User: The target is a GlxA family transcriptional regulator, possibly just one domain of it: MANQRARLLVTAPHRAGGQAQYIDLPVRPERSAGLTRLYEWALLNLHEPLTVDRLAQRAGMSRRTLIRRFNTETGQPPMRWLLEARLSRARELLESTDLTVEGIARRCGLGTPANFRTLFKERVGVPPSVYRDTFHPATTDR

The starting binder is a nanobody: QVQLVESGGGLVQAEGSLRLSCLVSGDVEGLFNMGWYRQAPGKQREFVARILSLNLKIYADSVRGRFTISKDNSKKTLYLQMGSLQPEDTAVYYCRLKEGGDYWGQGTQVTVSS

Co-folded model of the target and the binder:
């Protein structure tokens, strides 16, 4: 029973639904001035305040061009993509570390612990502590 | 202290398959920036594959389409599924974690015979 609930909560890795283009991005700099380098940079800097303007500046594009490219390449606007990236990182930290909710919120750029808990529950469907227990249900070192 | 231990290497015939595993132990700050590298005899260590958040996977041209990187965060394990292996894939394969430090495993030998 508990395994069914846990599996349902985990069945939606952000990219399972068809965002395949950045799952297997090539190593080659085919998009050396394009969005591949921007995605890598953004994913390594999620703790920073990232905005559409900052992403556009980093990519050397207008705001409008960036939004169009994000929608075309990822299926969603830049700020929604960033939110999903941050939540994905938060899930990874809950699964693989003993970091506190405060530490996770800071590392993921998700604001205060209270804001993080609200947003995480809203988007993932359970509180962060329940999510973590799903991956470590009876080991009890937390 | 963080430790990385590779396994799953061995001797395999050309066109065969192997799955490498890398178990991460110790208090890690995250598992986001992990990858596989390899070193053939007399060669420099070279990049093979890397995995980042959102399941973003990056491959060297020489392995794209044949190798698949993946990980399981709850098991703290990184994987490399290697298919269509060729003799030039013969090397020691190393796991790397670049988070909170720069950590390498001891390597696992992969030998592909013709």
């Amino acid at each position: 029973m508990a395994n069914q609930r846990a599996r349902l909560l985990v069945t939606a890795p952000h990219r399972a639904g068809g965002q395949a283009q950045y799952i297997d991005l090539p190593v080659r700099p085919e998009r050396s001035a394009g969005l591949t380098r921007l995605y890598e940079w953004a994913l390594l800097n999620l703790h920073e305040p990232l905005t559409v303007d900052r992403l556009a500046q980093r990519a050397g594009m207008s705001r409008r061009t960036l939004i169009r490219r994000f929608n075309t390449e990822t299926g969603q606007p830049p700020m929604r993509w960033l939110l999903e990236a941050r939540l994905s990182r938060a899930r990874e930290l809950l699964e693989s570390t003993d970091l506190t909710v405060e530490g996770i919120a800071r590392r993921c750029g998700l604001g205060t612990p209270a804001n993080f808990r609200t947003l995480f529950k809203e988007r993932v469907g359970v509180p962060p502590s329940v999510y973590r227990d799903t991956f470590h249900p009876a080991t009890t070192d937390r | 202290q963080v430790q990385l231990v590779e396994s799953g290497g061995g001797l395999v015939q050309a066109e065969g398959s192997l799955r490498l595993s890398c178990l991460v132990s110790g208090d890690v700050e995250g598992l986001f920036n992990m990858g596989w590298y390899r070193q053939a005899p007399g060669k420099q260590r070279e990049f093979v594959a890397r995995i980042l958040s959102l399941n973003l996977k990056i491959y060297a041209d020489s392995v794209r389409g044949r190798f698949t990187i993946s990980k399981d965060n709850s098991k703290k394990t990184l994987y490399l599924q290697m298919g269509s292996l060729q003799p030039e894939d013969t090397a020691v394969y190393y796991c790397r974690l670049k988070e909170g430090g720069d950590y390498w495993g001891q390597g696992t030998q992969v030998t592909v015979s013709s």

Where do they meet?

Reply: On a mostly helical surface. The binder's CDR2 lies against the target's Glu40, Leu43, Trp81, Ala85, Ser88 and Arg89, while CDR1 reaches Arg89, Ser96 and Arg107. Numbering is sequential along each chain, with no antibody scheme. Every structure and binding effect described here is a computed prediction, not a measurement.

User: The binder's Leu56, in CDR2, rests on the target's Leu43. How does tryptophan in place of Leu56 affect the favourability of binding?

Reply: It is predicted to go down, so the starting design remains the incumbent. The candidate has no reliable placement; the double ring may be too large here.

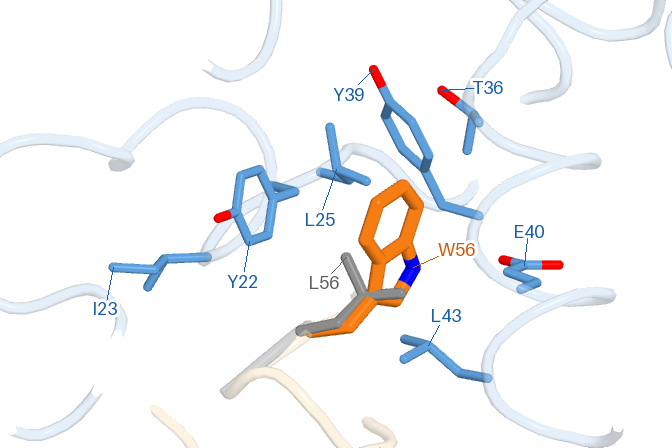
Tryptophan in place of Leu56 near the target's Tyr39 and Leu43, with the old side chain gray, the new one orange and target residues blue. In every panel, a dashed line is a polar contact in that particular model; some don't hold up in repeat predictions, and the text doesn't count them.

User: In CDR1, Glu29 forms a salt bridge with the target's Arg107. Characterise the outcome of valine in place of Glu29.

Reply: Essentially unchanged binding is predicted, and the incumbent stays. The pose is uncertain, but valine cannot form that bridge, so the charge pair may be dispensable.

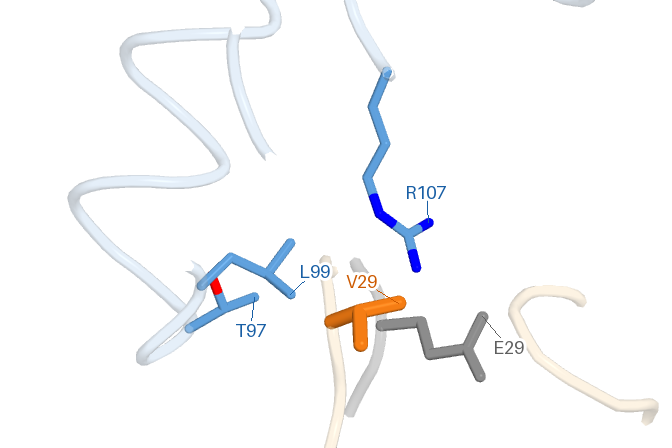
Valine in place of Glu29, with the target's Thr97, Leu99 and Arg107.

User: How would binding shift with tyrosine in place of Phe32 and leucine in place of Asn55? Phe32, in CDR1, lies against the target's Arg89; Asn55, in CDR2, has no steady partner.

Reply: It is predicted to stay about level, so neither is kept. The binder repositions, with Tyr32 on the target's Arg89 and Leu93, and Leu55 on its Tyr22, Leu43, Ala85 and Ser88. The binder's Ser53 and Leu54 backbone gain hydrogen bonds to the target's Glu92, but Leu54 leaves Trp81, Ala85 and Ser88. Gains and losses plausibly cancel.

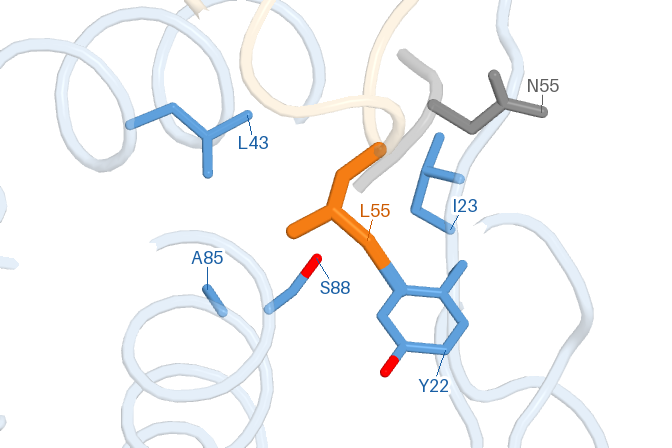
Leucine in place of Asn55, with the target's Tyr22, Leu43, Ala85 and Ser88.

User: Does phenylalanine in place of Leu56, which touches the target's Leu43, alter favourability?

Reply: It goes up in the prediction, making this candidate the incumbent. The pose adjusts, and Phe56 meets the target's Tyr39 as well as Leu43. A single ring seems to cover this hydrophobic patch better than leucine, without tryptophan's bulk.

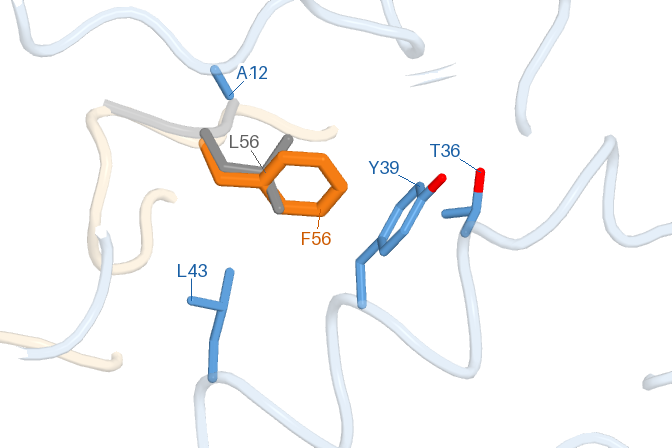
Phenylalanine in place of Leu56, with the target's Thr36, Tyr39 and Leu43.

User: Characterise tryptophan in place of Glu29, the partner of the target's Arg107.

Reply: Severely impaired binding is predicted, with no dependable pose. Since valine is tolerated, size is a likelier cause than the missing charge.

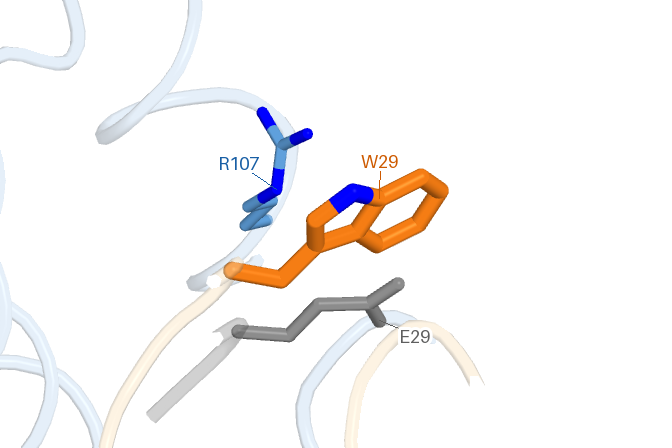
Tryptophan in place of Glu29, with the target's Arg107.

User: Suppose the binder takes lysine in place of Arg50 and tyrosine in place of Arg96. Arg50, in CDR2, forms a salt bridge with the target's Glu40; Arg96, in CDR3, grazes its Leu25.

Reply: Binding is expected to weaken greatly, and the pose is unresolved. Lysine keeps the charge but lacks arginine's reach and forked hydrogen bonding. That may matter, though either edit could be responsible.

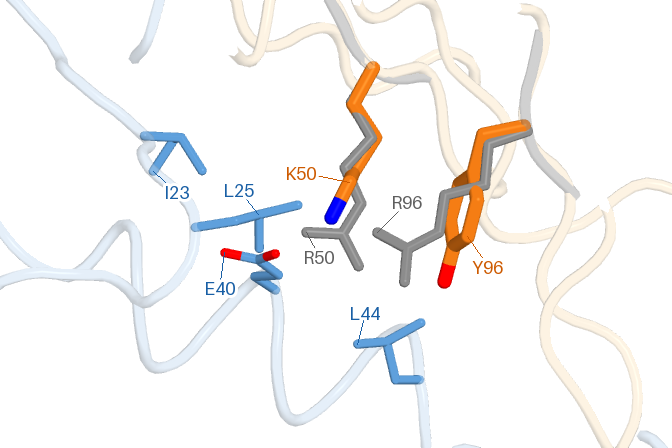
Lysine in place of Arg50 and tyrosine in place of Arg96, with the target's Leu25, Glu40 and Leu44.

User: What happens to favourability with threonine in place of Leu52, again with tyrosine in place of Arg96? Leu52, in CDR2, sits against the target's Glu40 and Leu43, and Arg96 brushes its Leu25.

Reply: It falls sharply in the prediction, without a trustworthy pose. Shorter, more polar threonine may cover the target's Leu43 poorly, but the binder's Tyr96, shared with the previous candidate, could explain both results.

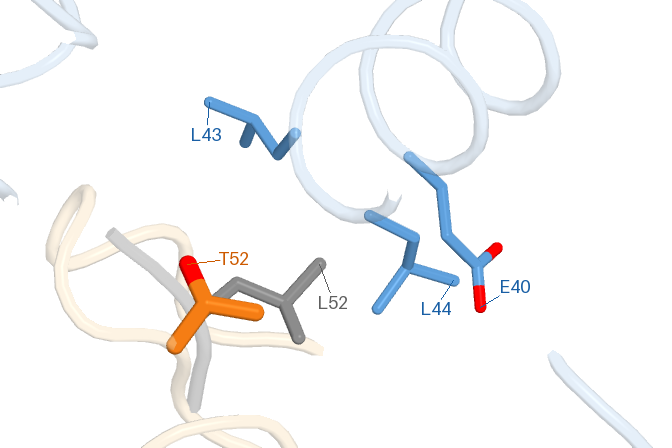
Threonine in place of Leu52, with the target's Glu40, Leu43 and Leu44.

User: Characterise tyrosine in place of Phe32 with leucine in place of Arg50. Phe32 now touches the target's Arg89 and Leu93, and Arg50 pairs with its Glu40.

Reply: Much poorer binding is predicted, and placement is uncertain. Tyr32 appears in an earlier, neutral pair, so suspicion falls on removing the charge that complements the target's Glu40. Neither edit is isolated, however.

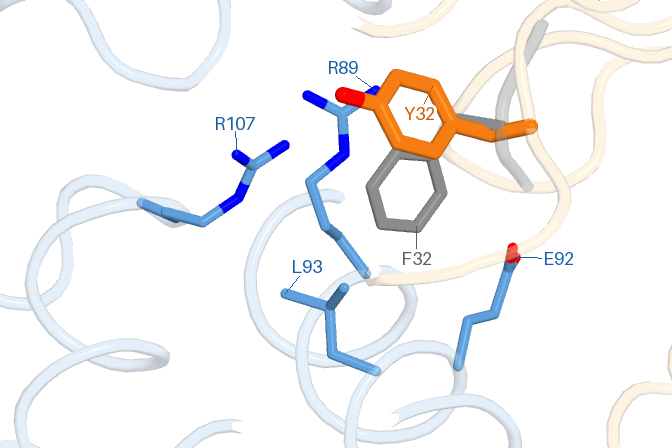
Tyrosine in place of Phe32, with the target's Arg89, Glu92 and Leu93.

User: Leu54, in CDR2, nestles against the target's Trp81, Glu84, Ala85 and Ser88, and its backbone hydrogen-bonds to Ser88. How would tyrosine in place of Leu54 shift binding?

Reply: It is predicted to strengthen, and this becomes the incumbent. In a shifted pose, Tyr54 keeps those contacts, reaches the target's Leu25, and adds hydrogen bonds to Gln76 and, through its own backbone, Glu92. The binder's Ser74 also bonds to the backbone of the target's Phe135. A ring with a polar tip probably suits this hydrophobic patch with its polar rim.

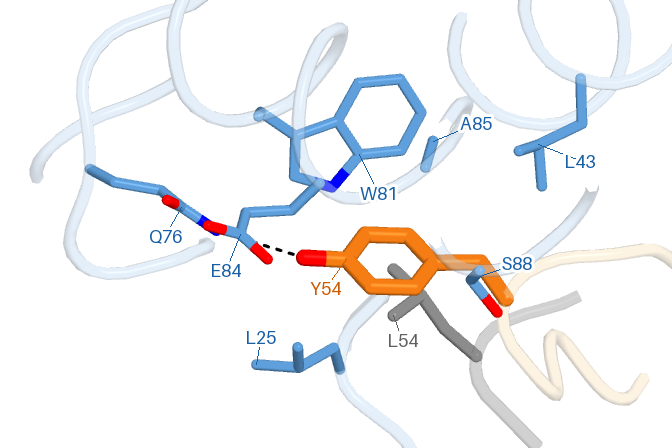
Tyrosine in place of Leu54, with the target's Gln76, Trp81, Glu84, Ala85 and Ser88.

User: How is favourability affected by aspartate in place of Glu29 and glycine in place of Ser53? Glu29 pairs with the target's Arg107, and Ser53, in CDR2, leans on its Arg89.

Reply: It is predicted to drop steeply. Asp29 holds Arg107 through a backbone hydrogen bond instead, and Gly53 has no steady contact. The binder moves: its Phe32 trades the target's Leu93 for Leu43, and its Tyr54 gains packing on Glu92 but loses Gln76 and Trp81. Glycine may loosen CDR2, though the edits cannot be separated.

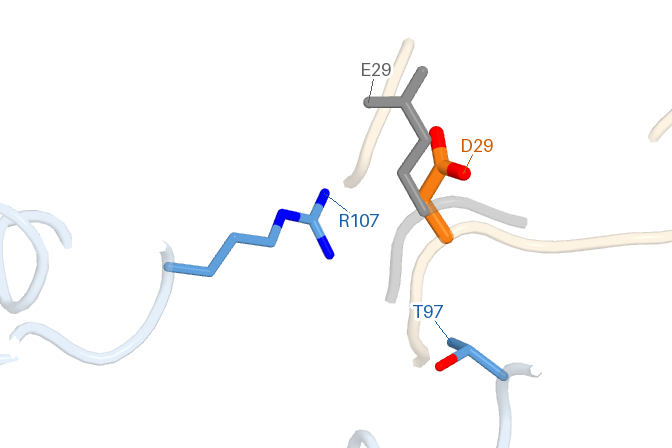
Aspartate in place of Glu29, with the target's Thr97 and Arg107.

User: Characterise glutamine in place of Val28, a CDR1 residue that only skims the target's Ser96 and Thr97.

Reply: Predicted binding is about the same, and the incumbent stands. Gln28 hydrogen-bonds to the backbone of the target's Ser96, but the pose moves and the binder's Ser74 loses its bond to Phe135, perhaps an even trade.

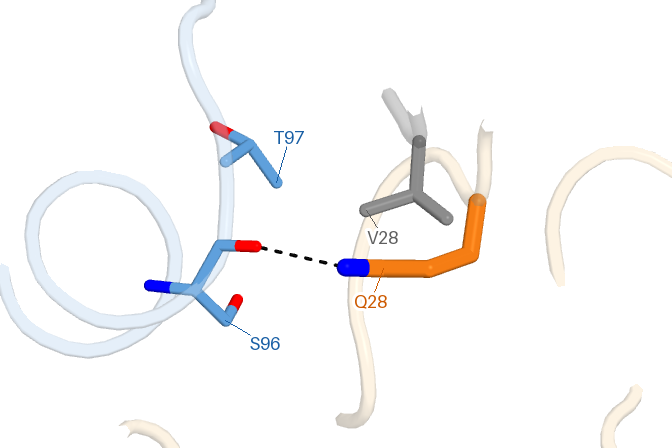
Glutamine in place of Val28, with the target's Ser96 and Thr97.

User: Phe56 now lies across the target's Tyr39, Glu40 and Leu43. How would binding respond to leucine in place of Phe56?

Reply: It is expected to weaken, so phenylalanine stays. Leu56 touches the same residues in a shifted pose, and the binder's Phe32 even gains the target's Glu92. The contacts don't explain the loss; the ring's broader surface might.

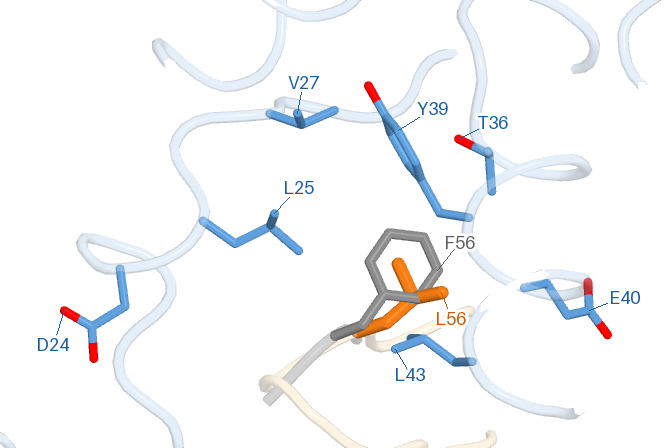
Leucine in place of Phe56, with the target's Tyr39, Glu40 and Leu43.

User: What of favourability with leucine in place of Phe32 and asparagine in place of Ser53? Both old residues touch the target's Arg89, and Phe32 also meets its Leu93.

Reply: It is computed to rise, and both edits enter the incumbent. Leu32 packs against the target's Leu44 and Arg89, while Asn53 keeps Arg89 and hydrogen-bonds to the backbone of Ala85. As the pose shifts, the binder's Glu29 adds a backbone bond to the target's Arg107, and its Ile58 leaves Glu40. Better hydrophobic fit, the new polar anchor or both could be responsible.

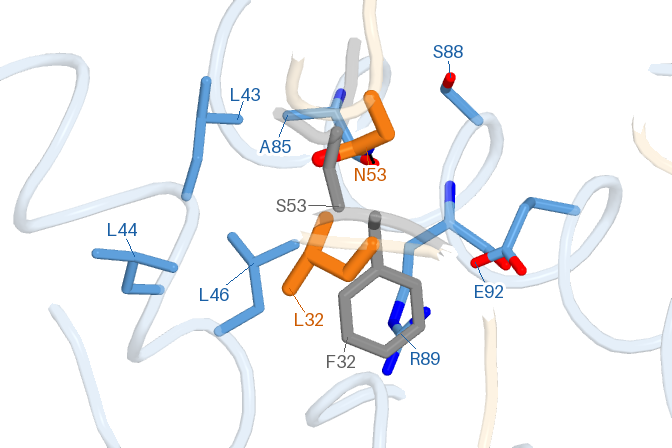
Leucine in place of Phe32 and asparagine in place of Ser53, with the target's Leu44, Ala85 and Arg89.

User: Characterise aspartate in place of Gly30 with tyrosine in place of Phe56. Gly30, in CDR1, lightly touches the target's Arg89, Glu92, Leu93, Ser96 and Thr97; Phe56 covers its Thr36, Tyr39, Glu40 and Leu43.

Reply: Greatly impaired binding is predicted, with no settled pose. Aspartate might crowd the target and repel its Glu92, or the tyrosine hydroxyl might be buried without a partner.

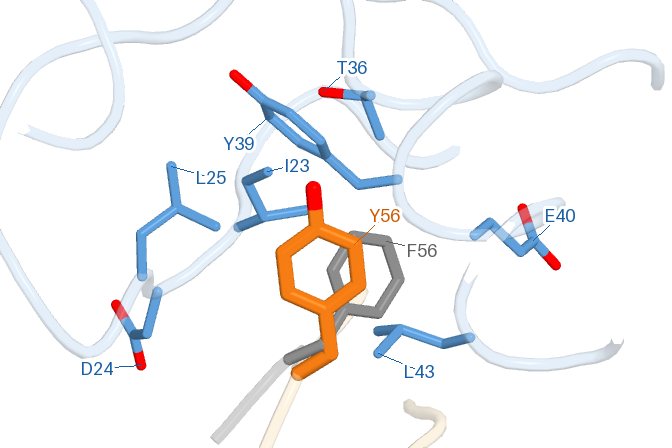
Tyrosine in place of Phe56, with the target's Thr36, Tyr39, Glu40 and Leu43.

User: Tyr54 hydrogen-bonds to the target's Gln76 and Ser88 and lies against its Trp81, Glu84 and Ala85. How would aspartate in place of Tyr54 shift binding?

Reply: It is predicted to weaken drastically, and no clear pose emerges. Aspartate offers little hydrophobic surface and would probably put negative charge beside the target's Glu84.

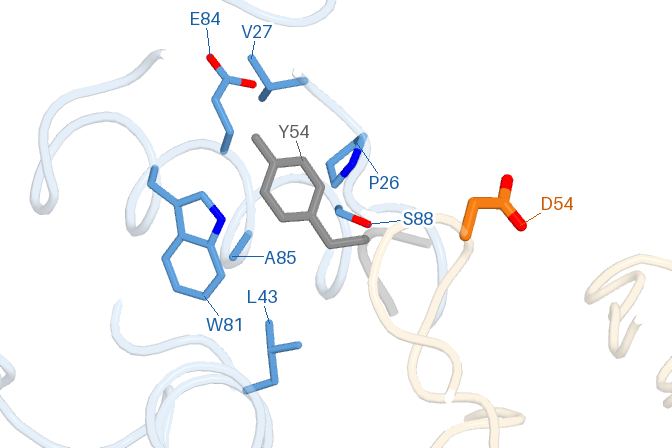
Aspartate in place of Tyr54, with the target's Trp81, Glu84, Ala85 and Ser88.

User: Asn33, in CDR1, rests on the target's Leu44. Does arginine in place of Asn33 change favourability?

Reply: It goes far down in the prediction, leaving the pose in doubt. A long, charged side chain may not fit against that leucine.

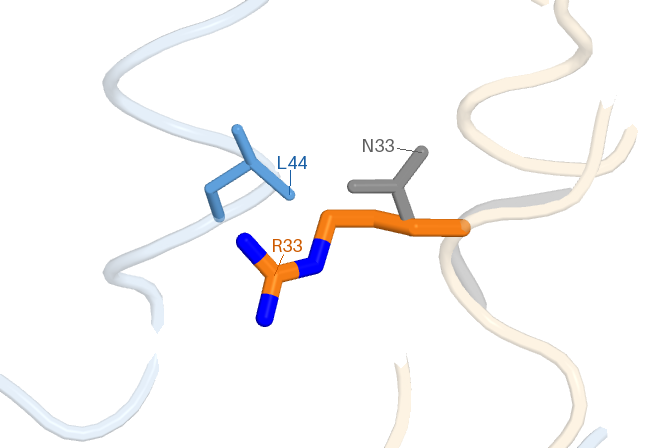
Arginine in place of Asn33, with the target's Leu44.

User: Characterise glutamine in place of Glu99, the CDR3 residue forming a salt bridge with the target's Arg89.

Reply: Far weaker binding is predicted, with no credible placement. Glutamine has nearly the same shape, so the charge itself probably matters.

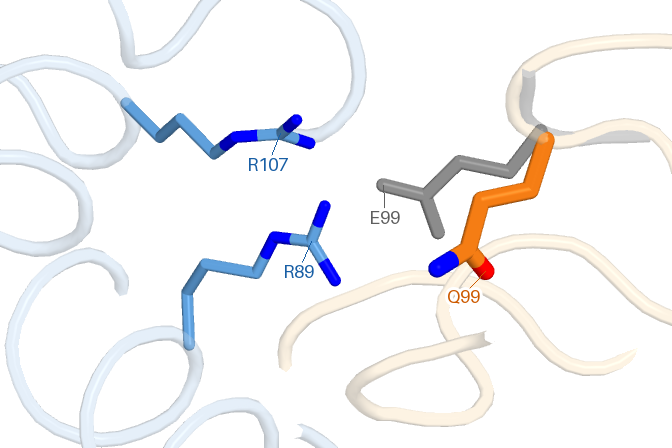
Glutamine in place of Glu99, with the target's Arg89 and Arg107.

User: Which design is best overall?

Reply: The incumbent carrying Leu32, Asn53, Tyr54 and Phe56, which has a confidently modelled interface and is predicted to bind far better than the start: QVQLVESGGGLVQAEGSLRLSCLVSGDVEGLLNMGWYRQAPGKQREFVARILNYNFKIYADSVRGRFTISKDNSKKTLYLQMGSLQPEDTAVYYCRLKEGGDYWGQGTQVTVSS

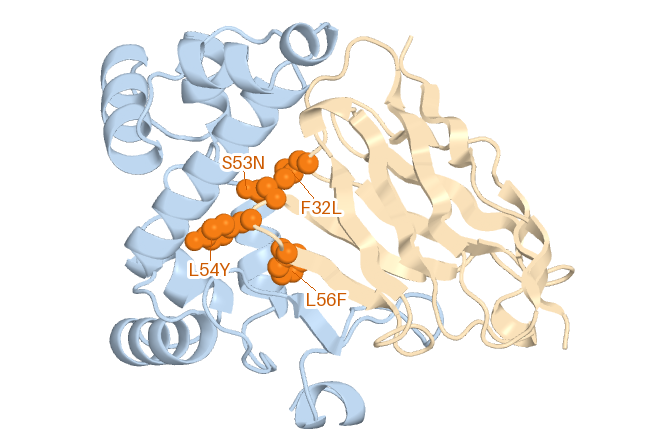
The whole final complex, with the target pale blue, the binder pale orange and side chains that differ from the start as orange spheres.

User: What does this target want from a binder?

Reply: The predictions favour two aromatic anchors in CDR2: Phe56 on the target's Tyr39 and Leu43, and Tyr54 across its Trp81 to Ser88 patch, bonding to Gln76. They also favour the binder's Leu32 and Asn53 together, hydrophobic against the target's Leu44 and polar toward its Ala85 backbone.

Among the charges, the clearest preference is for the binder's Glu99 opposite the target's Arg89. The binder's Arg50 opposite Glu40 looks worth keeping, as do its Gly30, Leu52 and Arg96, though that evidence comes only from paired edits. Its Glu29 salt bridge appears less important.

The predictions disfavour tryptophan at binder positions 29 and 56, arginine at 33, aspartate at 54 and neutralising 99. Extra contacts alone bring no predicted gain when the binder gives up others to make them.